# A minibinder against Immunity protein 26

The target was Immunity protein 26 from Pasteurellaceae.

Target sequence: MKKIQFKEGDLFFINDIKVGKKVFSFENKYRLGKLIYISSLFKDMIGFIPSEDTFNTIPENLNEIKFLENVIYTGNSELKNSNWKIIGYQNITNNEITLTKRRVANAIMIKDDEIRICTDDDYKKYKNQGIAGLAAVHYLLTNI

Starting binder sequence: MLTKKEIIELAKGALRFEYGDDIDLGTDEEFVEEWFKQDFSDVKNPINRGFLRYLVKQYKELEQ

Here is the predicted structure of the unmutated complex.
């Protein structure tokens, strides 16, 4: 299968997720994803933000799509296999970059950058980062 | 930009997160000698593994 190249700022259509023989359907209430983070530090990890609205098909006008602020960190497999098709592009805003502020062990970082040692307050504010498998991505997107 | 001392502190933190707070990591000099030669393939948490490898790479770049 041909692997698709993707970049930060790409918009993609989040199609139904298949894990083995099980299908995790969005039941015609599909969200777009905006790819705000492709990690070079963590193998195959991406971060995306979902659209505020849901759609039953790929929308025609992408210019006015608004995105939520909850970042989902997952593997890149659905982008690579084109199940989540790239449909457009939006610039990433400074606010969207700051959404990737999170804790990794005793570090705070934004994307792969701005790495610093946690303060005591940071431990209170930030849970340690995980990475969501595909079933967890479906759960997160359906429980917004 | 991280200093060598900050890199060591962050690497110790990732190892304590992986193996528990009571792991004996030694002095900074002993720690670098023991741990910064590792490839961390035995570290099970993939986030910790990736971060440790990154930190060692950054440390070695500062030694140039």

All structures and binding outcomes described here were predicted computationally, and none was measured.

## The two contact helices

Round 1 introduced E9R, L10E and N48F into the starting binder, the first template. In helix 1, E9 had made a backbone hydrogen bond to target N106 and touched I117, while L10 lay against target N106, A107 and I117. N48, in helix 3, only grazed target A105. The variant was expected to be a much weaker binder and could not be placed reliably on the target. Putting a charge on the largely nonpolar surface under L10 was a plausible cause, although the mutations were not separated.

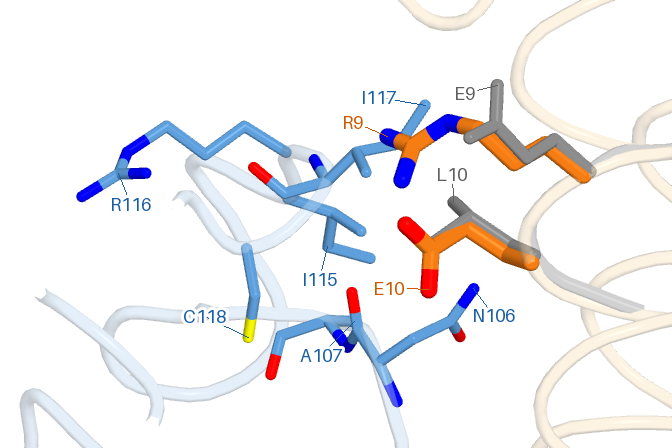
L10E and E9R overlaid on the template's pose near target N106, A107 and I117, with old side chains in gray, new ones in orange and target residues in blue. Dashes in these pictures mark polar contacts in a single prediction; the description keeps to bonds found in a majority of the models.

Round 2 combined E9D with I47Y and F51A in helix 3. I47 had rested on target F42 and V104, and F51 on target V104, A107, M109 and I115. A far weaker binder was expected, and no dependable complex emerged. Alanine probably left the hydrophobic patch beneath F51 uncovered, though the other mutations may have contributed.

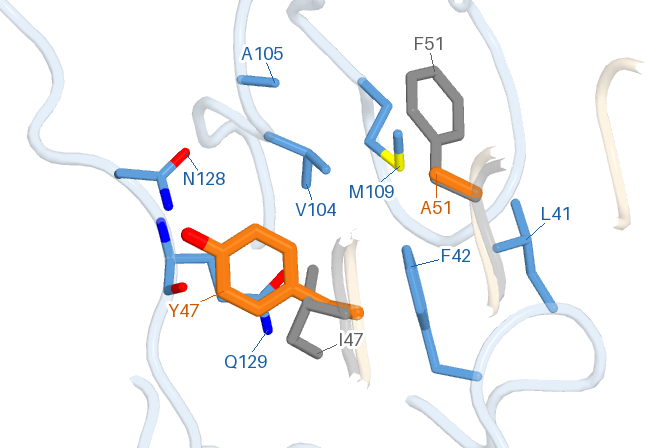
I47Y and F51A overlaid on the template's pose near target F42, V104 and M109.

## Binder positions facing target N128 and V104

Round 3 made the single mutation F17N in helix 1, where the phenyl ring had touched target A105 and N128. This design was expected to be a stronger binder and became the template. N17 kept the A105 contact and formed a hydrogen bond to N128, while binder E9 lost its contact with target I117. The amide of N128 apparently favored a polar partner over a ring.

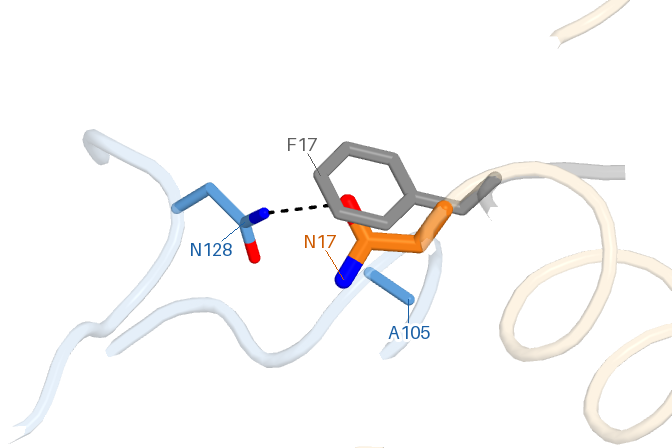
F17N beside target A105 and N128.

Round 4 paired I47V with F51Y. In the new template, I47 touched target F42 and I131, and F51 sat among target L41, F42, V104, A107, M109 and I115. The pair was expected to make a much weaker binder, with no well-defined binding mode. The tyrosine hydroxyl may have been poorly accommodated among nonpolar groups, or valine may have been too short.

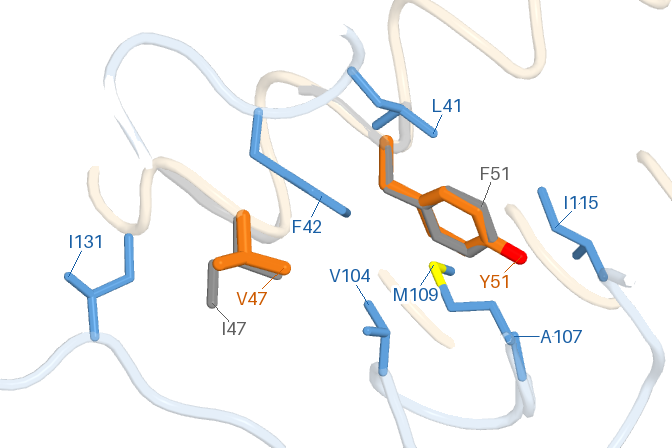
F51Y and I47V overlaid on the template's pose near target L41, F42, M109 and I131.

In round 5, N17L replaced the asparagine that touched target A105 and hydrogen-bonded to N128. A much weaker binder was expected, and its position on the target was uncertain. Leucine is close to asparagine in size but has no side-chain hydrogen-bonding group, which supported the inference that polarity mattered here.

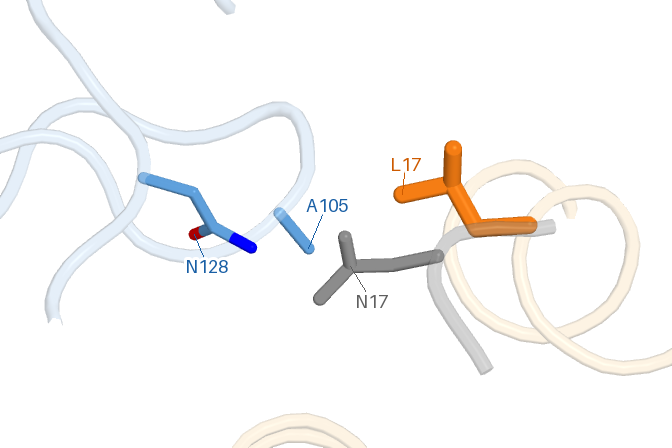
N17L beside target A105 and N128.

Round 6 brought together E9A, L10R and I47V. E9 had retained its backbone bond to target N106, L10 covered target N106, A107 and I117, and I47 met target F42 and I131. The result was expected to be a far weaker binder and gave no reliable complex. As in round 1, a charge at position 10 was a likely liability, but it was again not tested alone.

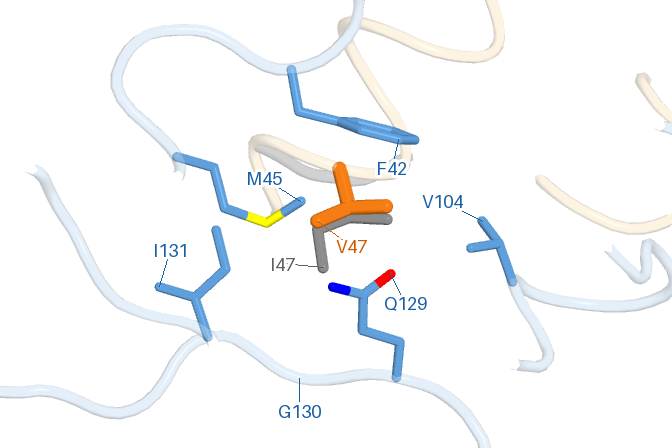
I47V overlaid on the template's pose near target F42, V104 and I131.

## The target loops around F42, N106 and Q129

Round 7 introduced G50S and E63N, both in helix 3. G50 had only brushed target L41 and F42, and E63 had no persistent target contact. The variant was expected to be a stronger binder, and both mutations were carried forward. S50 settled against F42 and hydrogen-bonded to the backbone of target K43, whereas N63 remained out of steady contact. Serine was therefore the likelier contributor, its small side chain reaching a backbone group that glycine had left unpaired.

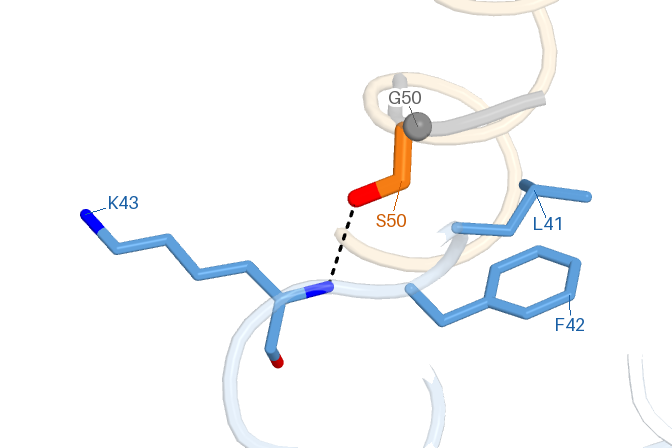
G50S beside target L41, F42 and K43.

Round 8 tested L2F, I47F and F51M. L2, in the binder's opening loop, had touched target I115. I47 now lay along target F42, Q129, G130 and I131, and F51 contacted target L41, F42, A107, M109 and I115. This combination was expected to be a much weaker binder, and no trustworthy pose was found. All the replacements were hydrophobic, suggesting that shape mattered as well as nonpolar character.

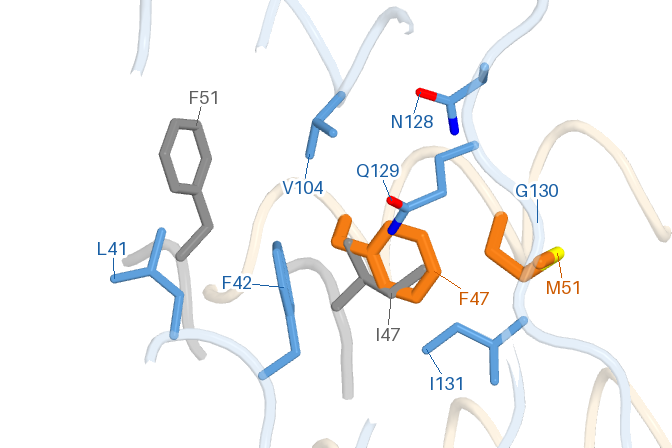
I47F and F51M near target L41, F42, Q129 and I131.

In round 9, G13P altered a helix 1 glycine that had lightly touched target A105 and N106. The proline variant was expected to be a far weaker binder, without a settled position on the target. Proline lacks the backbone NH needed within a helix, so it may have distorted the segment carrying L10 and N17 or crowded the target loop.

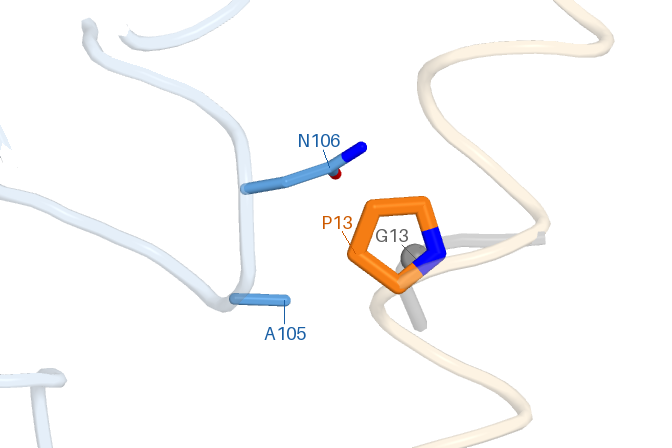
G13P overlaid on the template's pose beside target A105 and N106.

Round 10 changed helix 3 with I47E, S50D and F51I. I47 had touched target F42 and the Q129–I131 loop, S50 had bonded to the target K43 backbone, and F51 had spanned the hydrophobic patch. A much weaker binder was expected. D50 preserved the serine's contacts, but E47 retained only G130 and I131, and I51 reached only L41 and F42. Binder N17 also lost its hydrogen bond to target N128. The withdrawal from target A107, M109 and I115 suggested that isoleucine could not cover the same area as the ring.

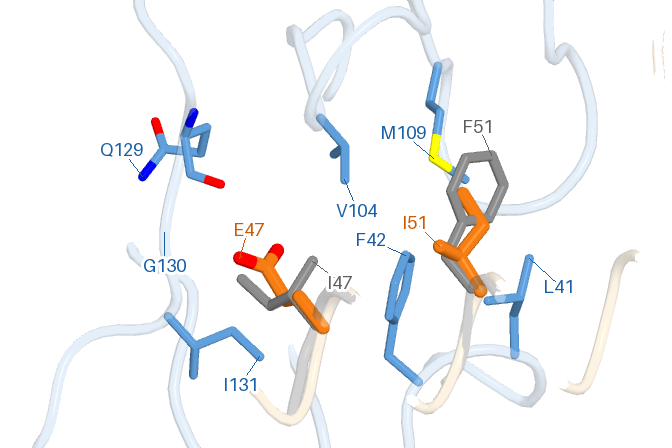
F51I and I47E near target L41, F42, M109, G130 and I131.

Round 11 comprised N17D, Q38K and I47N. N17 had touched target A105 and bonded to N128, the loop residue Q38 had no lasting target contact, and I47 lay against target F42 and Q129–I131. Together they were expected to give a stronger binder, which became the template. D17 kept both interactions, and K38 made no steady contact. N47 still touched F42 and I131 and gained a hydrogen bond to the Q129 backbone. That bond was a plausible source of the gain, since an amide can pair with exposed loop backbone, but no mutation was isolated.

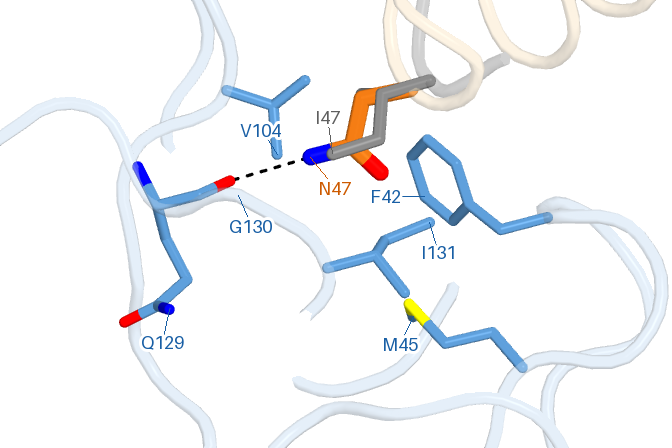
I47N near target F42, Q129, G130 and I131.

## The hydrophobic patch and its margins

Round 12 examined L10I alone, at the leucine covering target N106, A107 and I117. The isomer was expected to be a weaker binder, and the template was retained. I10 kept A107 and I117 but lost N106, while binder F51 gained a contact with target V104. Branching closer to the backbone probably made isoleucine a poorer fit to this surface.

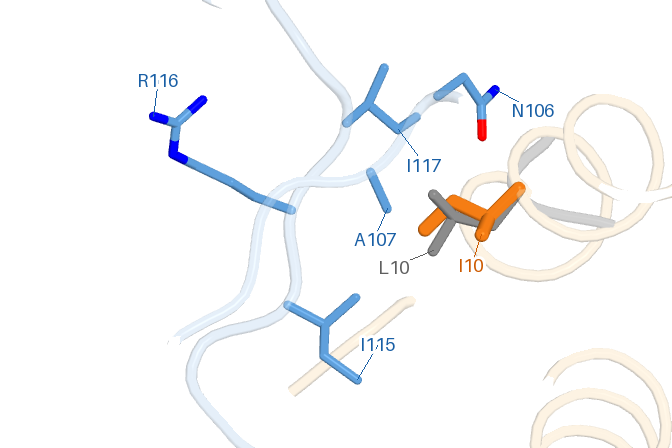
L10I beside target N106, A107 and I117.

Round 13 combined P46L, S50F and Y54T in helix 3. P46 had touched target I131, S50 had met target F42 and the K43 backbone, and Y54 had leaned on target L41 and I115. Expected to be a much weaker binder, the variant could not be positioned with confidence. Phenylalanine could not reproduce the serine's hydrogen bond, and threonine offered less surface than tyrosine, so several causes were possible.

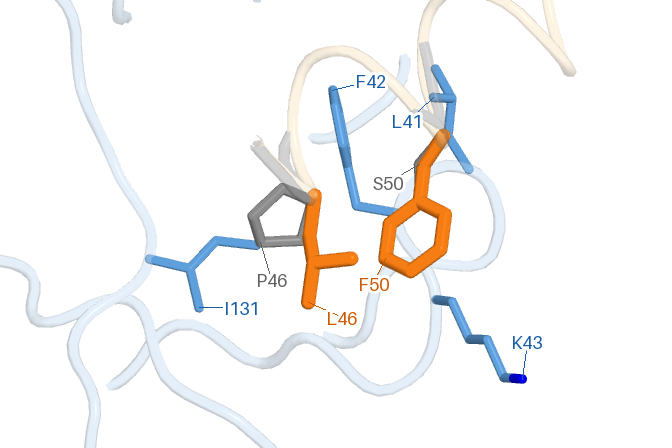
S50F and P46L overlaid on the template's pose near target F42, K43 and I131.

Round 14 made N48V, at a residue with only a glancing contact to target A105. This single mutation was expected to produce a far weaker binder, and no reliable complex was obtained. The contacts did not explain so large an effect. Asparagine may have supported the binder's own local structure.

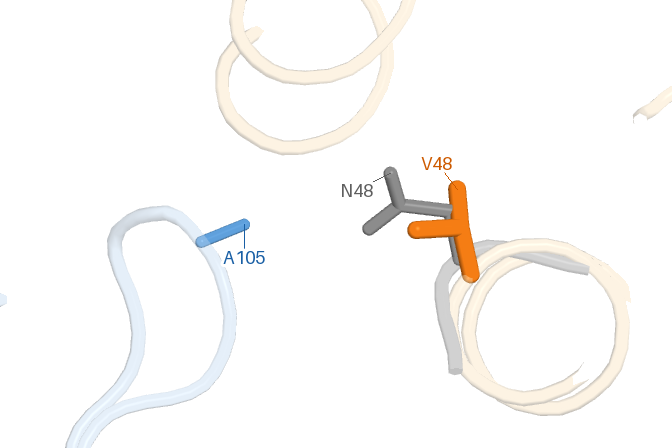
N48V overlaid on the template's pose beside target A105.

Round 15 joined L10I with F51I, changing the residues that both touched target A107 and extended toward I117 and M109, respectively. A much weaker binder was expected, with no dependable pose. The decline exceeded that from L10I alone, suggesting that removal of the F51 ring added to the cost.

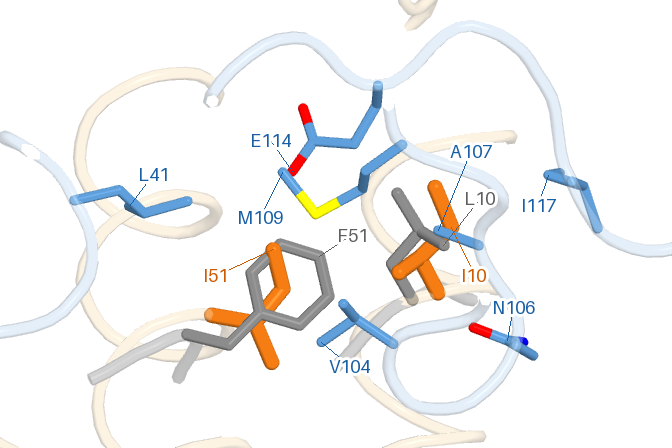
F51I and L10I near target L41, A107, M109 and I117.

Round 16 introduced E6D, S50N and F51G. E6, in helix 1, had touched target I117, S50 had bonded to the target K43 backbone, and F51 had covered the patch from target L41 to I115. The variant was expected to be a far weaker binder, and its binding mode was unresolved. Glycine removed the entire ring and tends to destabilize helices, making it the likeliest cause, though not a demonstrated one.

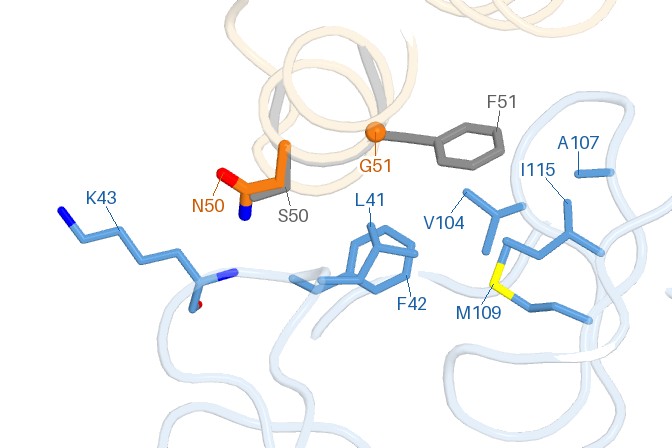
F51G and S50N overlaid on the template's pose near target F42, K43, M109 and I115.

## The complete interface

The best design was the round 11 template, which differed from the start by F17D, Q38K, I47N, G50S and E63N. It was expected to be a much stronger binder than the starting design, and its interface was predicted with confidence.

Final binder sequence: MLTKKEIIELAKGALRDEYGDDIDLGTDEEFVEEWFKKDFSDVKNPNNRSFLRYLVKQYKELNQ

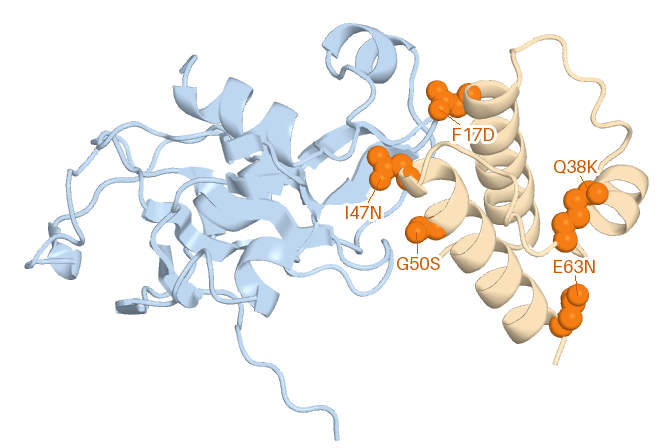
The final complex, with the target in pale blue, the binder in pale orange and side chains that differ from the start as orange spheres.

The predictions favored a hydrophobic center with short polar side chains at its edges. Binder F51 covered target L41, F42, A107, M109 and I115, and L10 covered target N106, A107 and I117. Leucine was preferred even to isoleucine at position 10, and every variant lacking F51 was expected to bind much more weakly, although each carried other mutations. Binder L2, E6, P46 and Y54 added surrounding contacts, and E9 made a backbone hydrogen bond to target N106.

At the edges, the favored designs had asparagine or aspartate at binder position 17 for target N128, serine at 50 for the target K43 backbone, and asparagine at 47 for the target Q129 backbone. Support was most direct at position 17, where mutations were tested alone. The predictions argued against a hydrophobic residue at 17, proline at 13 and valine at 48 and, less directly, against a charge at 10 or any replacement of the phenylalanine at 51.